The starting design is an antibody Fv set against the anti-sigma factor antagonist of Actinoplanes aureus. Every structure here is modelled, and every statement about binding comes from computation rather than measurement.

Target: MPAGIGATAIATVTEDRSDVAVLHLRGELDADTAPQLQATLSQLLERPVPRIVVDLTALKFCDSVGLSALITSRQVILARGGWLRLAGANPFLAALLDTVGLSTYFPTFPSVAAALDA

Starting design: VH: DVQLQESGPSLVKPSQTLSLTCSVTGDSITQYLISWIRKFPGNRLEYMGYVLGSLFGGYNPSLKSRISITRDTSKNQYYLDLNSVTTEDTATYYCANEIFDYWGQGTLVTVSA VL: DIVLTQSPATLSVTPGNSVSLSCRASQSVVYALHWYQQKSHESPRLLIKARDIRASGIPSRFSGSGSGTDFTLSINSVETEDFGMYFCQQAFYQPQTFGGGTKLEIK

Numbering runs sequentially along each chain. Binder residues are marked VH or VL, and unmarked residues belong to the target.

The Fv sits on a largely helical face. VH L52, VH L55 and VH F56 in CDR-H2 cover a nonpolar patch that includes L67, I71, V100 and L102, while VH E98 in CDR-H3 forms a salt bridge with R74. The light chain reaches from Q38 across to R80, which pairs with VL D52. Each design is built on the template, the best so far, and replaces it only if predicted to bind better.

## Design 1

Q: Is VH L33R/L55F with VL I53L predicted to bind less well than the template?

A: Yes, less well. VH R33 in CDR-H1 still lies against Y105, and VL L53 in CDR-L2 against R80, but VH F55 only grazes V100. VH E98 also loses its packing on Q75. The rigid ring may fit beside V100 less easily than leucine, though no substitution is isolated.

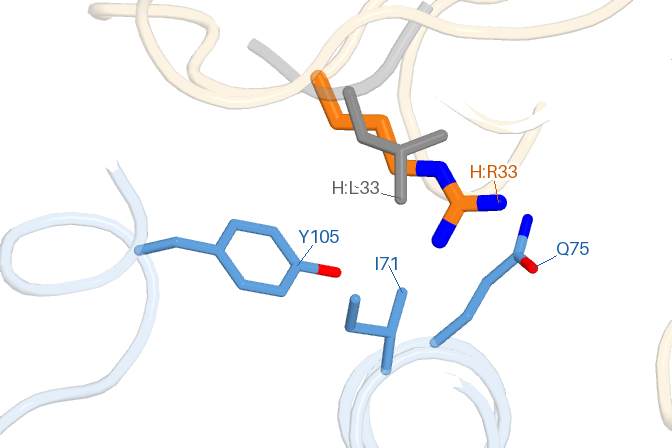
VH L33R near target I71, Q75 and Y105, with the old side chain gray, the new one orange and target residues blue. Dashes in these pictures mark polar contacts in a single prediction; the description keeps to bonds found in a majority of the models.

## Design 2

Q: Is VH L33V with VL Y93D likely to make the binder stickier?

A: No, likely less sticky. VH V33 keeps the Y105 contact, but in CDR-L3 the short VL D93 hardly reaches Q38, and VL F92 leaves L45. New packing by VH Y32 on T104 and Y105 apparently does not compensate.

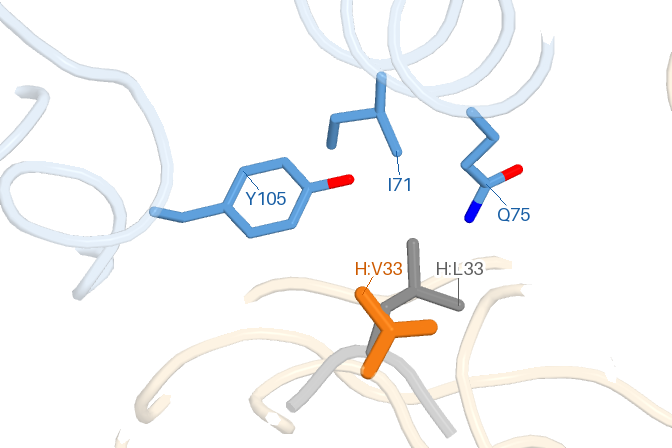
VH L33V beside target I71, Q75 and Y105.

## Design 3

Q: After VH L55A/E98D with VL A32L/A50D, how well does the Fv bind?

A: Probably far less well, and no reliable pose emerges. In the template, VH E98 engages R74, Q75 and Y105 together, so the shorter aspartate may fall short. Lost packing on V100, or crowding where VL A32 and VL A50 meet V76 and R80, could also contribute.

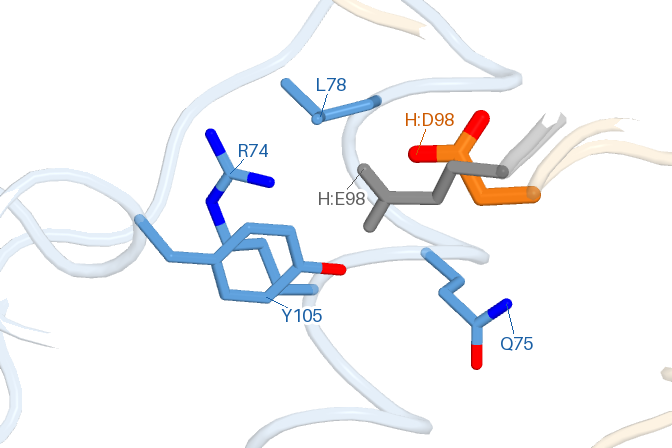
VH E98D with target R74, Q75, L78 and Y105.

## Design 4

Q: Is VH F56W with VL K49A expected to bind less well than the template?

A: No, about as well. VH W56 retains S64, L67, I71 and L102 and adds V100, suggesting room for a larger aromatic. At framework position VL 49, alanine gives up most of the contact with A79. The two effects may be small or may cancel.

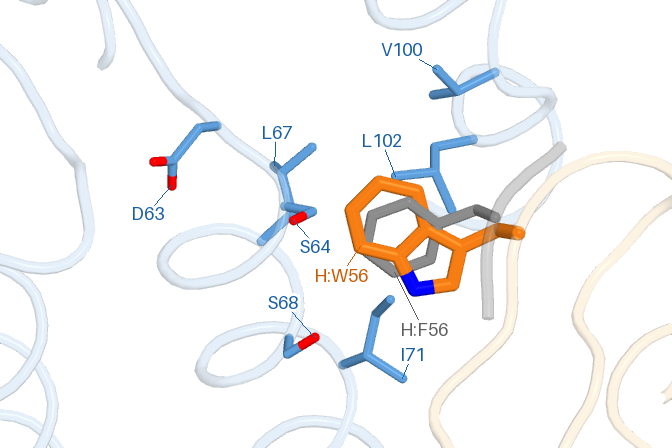
VH F56W among target S64, L67, I71, V100 and L102.

## Design 5

Q: Is VH L52I with VL I53V likely to make the binder stickier?

A: Yes, likely stickier, and this becomes the template. VH I52 touches the same I71, L102 and Y105 as leucine, while VL V53 has less contact with R80. The contacts do not explain the gain, although isoleucine's branching might fit the nonpolar patch better.

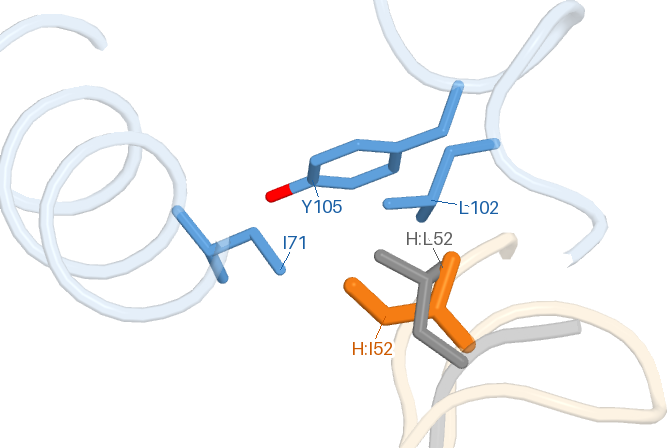
VH L52I against target I71, L102 and Y105.

## Design 6

Q: After VH L33T/Y50L with VL A50V, how well does the Fv bind?

A: Probably less well than before. VH T33 lets go of Q75 and Y105, and VH L50 loses the tyrosine's packing on I71. VL V50 keeps its backbone hydrogen bond to R80 and adds A79, so the thinner heavy-chain packing seems the likelier cost.

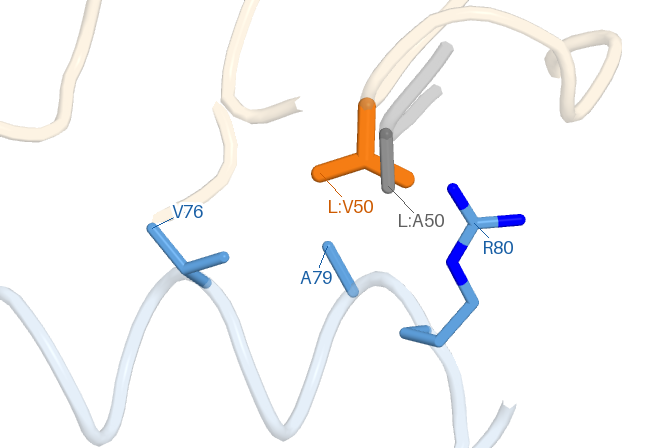
VL A50V near target V76, A79 and R80.

## Design 7

Q: Is VH I99L/F100G predicted to bind less well than the template?

A: No, about as well. Both original CDR-H3 side chains only brush the target. VH L99 now rests on A79, and VH G100 makes no lasting contact. Losing the ring without an evident cost suggests that it contributes little directly.

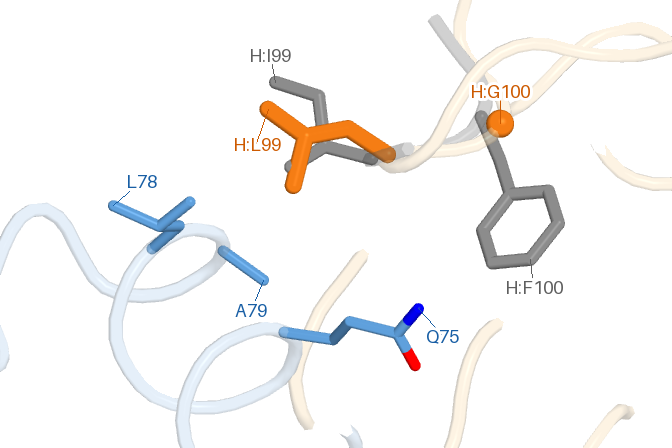
VH I99L/F100G near target Q75, L78 and A79.

## Design 8

Q: Is VH G53S with VL F92Y/Q96Y likely to make the binder stickier?

A: Yes, likely stickier, and all three enter the template. VH S53 adds a hydrogen bond to the V100 backbone and packs against G101. In CDR-L3, VL Y96 lies on T72 and Q75 and hydrogen-bonds to Q75, which glutamine scarcely reached. VL Y92 keeps S42 but gives up Q38 and L45. The two newly engaged positions plausibly explain the gain, though neither is tested alone.

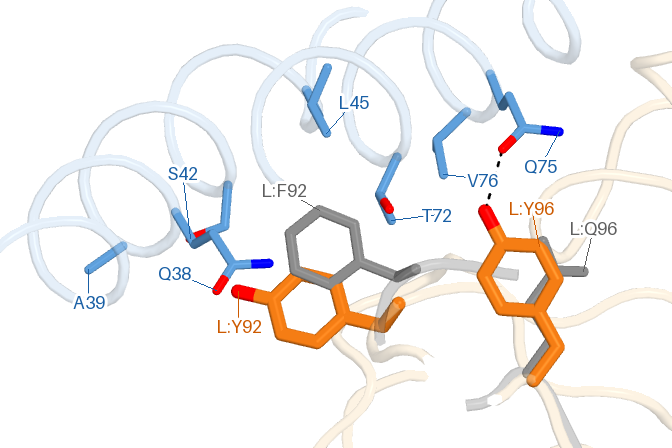
VL F92Y/Q96Y along target Q38, S42, L45, T72 and Q75.

## Design 9

Q: After VH Y50R with VL Y31L/K49S, how well does the Fv bind?

A: Probably far less well. VH R50 only skims I71, and nearby VH I52 loses I71, L102 and Y105. In CDR-L1, VL L31 preserves the packing but has no hydroxyl to bond with the L45 backbone. VL S49 hardly meets A79. A new salt bridge from VL R51 to E46 seems small recompense for the disturbed nonpolar patch.

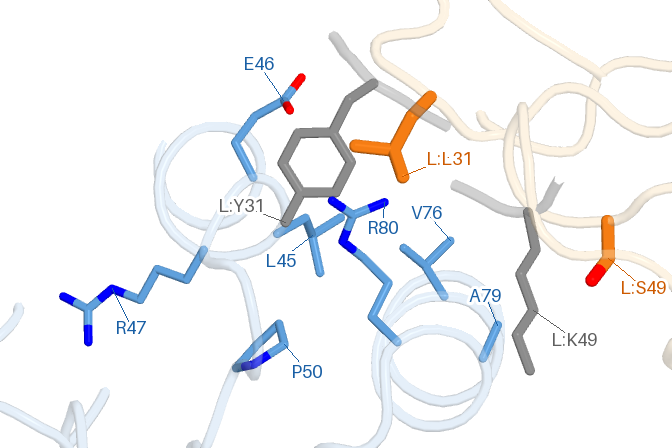
VL Y31L/K49S near target L45, E46, V76, A79 and R80.

## Design 10

Q: Is VH S53T/L55Q/F56S with VL Y96R expected to bind less well than the template?

A: Yes, far less well. VH T53 preserves serine's contacts, but VH Q55 slips away from V100 and VH S56 abandons S64, L67 and I71. VL R96 still hydrogen-bonds to Q75 but loses the ring's packing. Even with a new bond from VH S56 to the V100 backbone, polar contacts appear unable to replace the buried nonpolar surface.

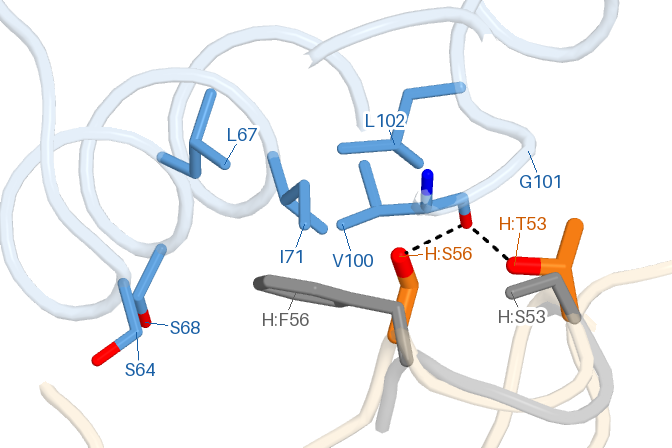
VH F56S/S53T beside target L67, I71, V100, G101 and L102.

## Design 11

Q: Is VH Q31G/L55R/I99L with VL A91L likely to make the binder stickier?

A: Yes, likely stickier, so the template takes all four. VH R55 spans T99 and V100, perhaps using the nonpolar stem of its long side chain, and VH L99 settles on L78. VH G31 drops a faint contact with T104, while VL L91 remains marginal near T72 and V76. The added packing may help, but the credit cannot be divided.

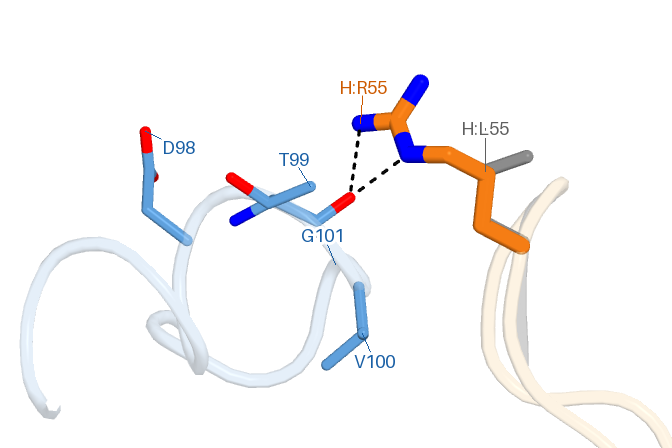
VH L55R near target D98, T99, V100 and G101.

## Design 12

Q: After VH F100M with VL K49Y/R51Y/V53R, how well does the Fv bind?

A: Probably far less well. VL Y51 removes one positive charge near R80, but VL R53 places another right against it, which may be repulsive. VL Y31 also loses its hydrogen bond to the R47 backbone. VL Y49 keeps the A79 contact, and VH M100 stays clear of the target.

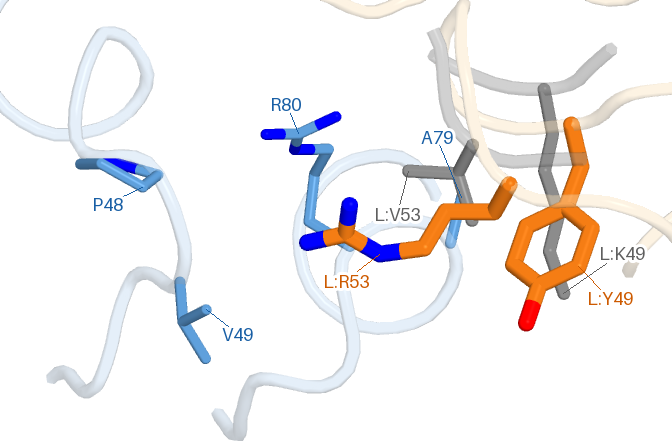
VL V53R/K49Y near target A79 and R80.

## Design 13

Q: Is VH E98V with VL K49Y/A50Y/Q94S predicted to bind less well than the template?

A: Yes, far less well, with no dependable pose to inspect. Valine can supply neither the salt bridge to R74 nor the hydrogen bond to Y105, and two tyrosines may crowd A79 and R80. VL Q94 was only brushing T72. As in design 3, VH 98 and VL 50 change together, so their effects cannot be separated.

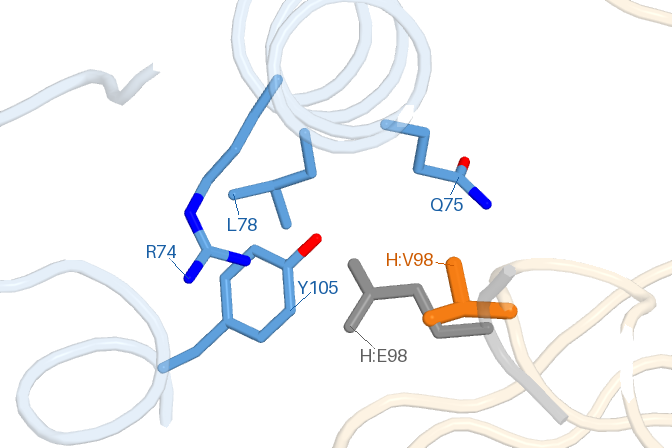
VH E98V laid onto the template's pose, beside target R74, Q75, L78 and Y105.

## Design 14

Q: Is VL A32P/D52G likely to make the binder stickier?

A: No, likely less sticky. VL P32 leaves V76, and VL G52 removes the salt bridge to R80. VL Y31 loses R80 and its bonds to the L45 and R47 backbone, perhaps because proline reshapes CDR-L1. VL R51 pairs with E46, apparently without making up the loss.

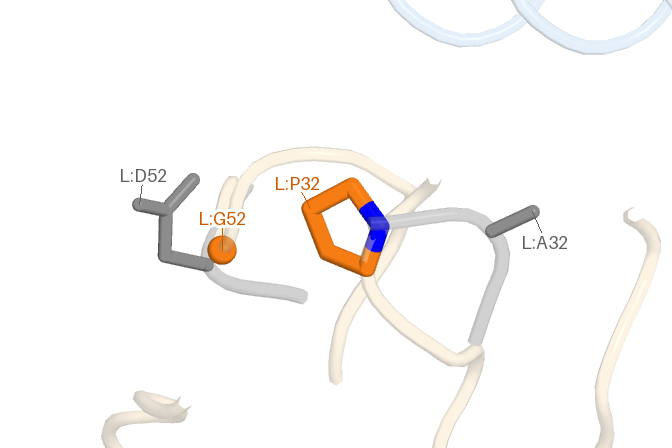
VL A32P/D52G with the template laid onto the new pose, where no target residue is close enough to draw.

## Design 15

Q: After VH F100D with VL A32S, how well does the Fv bind?

A: Probably far less well. The contacts do not account for this: VL S32 still touches V76, and VL Y96 even gains a hydrogen bond to T72. Since glycine was tolerated at VH 100, losing the ring is an unlikely explanation by itself. The new charge there, or a hydroxyl against nonpolar V76, may be unfavorable.

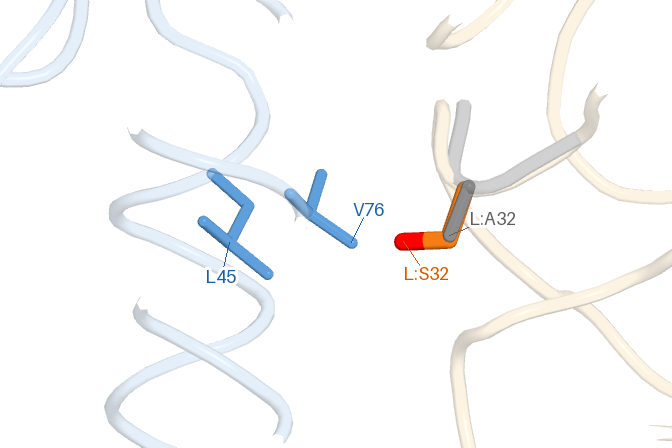
VL A32S near target L45 and V76.

## Design 16

Q: Is VH Y32K/I34W with VL Y93N expected to bind less well than the template?

A: No, about as well, and the template stays. VL N93 gains a hydrogen bond to Q38, while VH K32 just brushes Y105 and VH W34 makes no stable target contact. VH L33 loses its packing on Y105 and VL Y92 its packing on S42, possibly offsetting the gain.

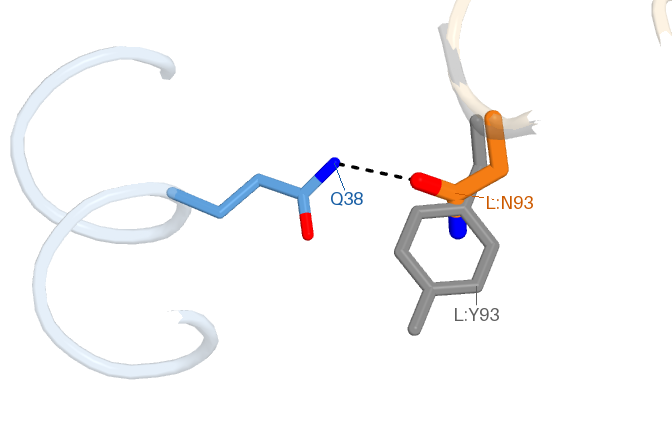
VL Y93N beside target Q38.

## What the predictions favor

Design 11 is the best overall, with a confidently modelled interface and far better predicted binding than the start. It carries VH Q31G/L52I/G53S/L55R/I99L and VL I53V/A91L/F92Y/Q96Y.

Final design: VH: DVQLQESGPSLVKPSQTLSLTCSVTGDSITGYLISWIRKFPGNRLEYMGYVISSRFGGYNPSLKSRISITRDTSKNQYYLDLNSVTTEDTATYYCANELFDYWGQGTLVTVSA VL: DIVLTQSPATLSVTPGNSVSLSCRASQSVVYALHWYQQKSHESPRLLIKARDVRASGIPSRFSGSGSGTDFTLSINSVETEDFGMYFCQQLYYQPYTFGGGTKLEIK

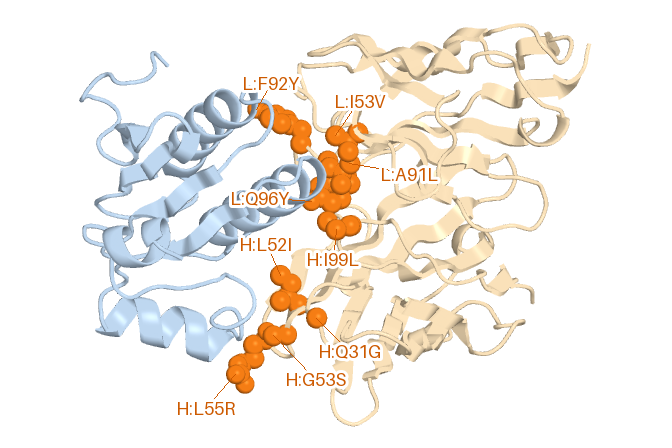
The whole final complex, with the target pale blue, the binder pale orange and side chains that differ from the start as orange spheres.

Because substitutions came in groups, preferences at single positions are inferences. The predictions favor nonpolar cover over L67, I71, V100 and L102, with isoleucine at VH 52, a large aromatic at VH 56, and tyrosine retained at VH 50. At the edge of this patch, they favor serine at VH 53 to bond with the V100 backbone and arginine at VH 55 to reach T99. Leucine at VH 33 lies against Y105.

Acidic side chains at VH 98 and VL 52 pair with R74 and R80, with glutamate preferred at VH 98. Tyrosines at VL 31 and VL 96 combine packing with hydrogen bonds, the first around L45 and R47 and the second at Q75. Alanines at VL 32 and VL 50 suit the close approach to V76 and R80.

The predictions argue against trading aromatic packing for polar contacts, shortening or neutralizing VH E98, placing a positive charge directly against R80, and introducing bulk, polarity or proline at VL 32.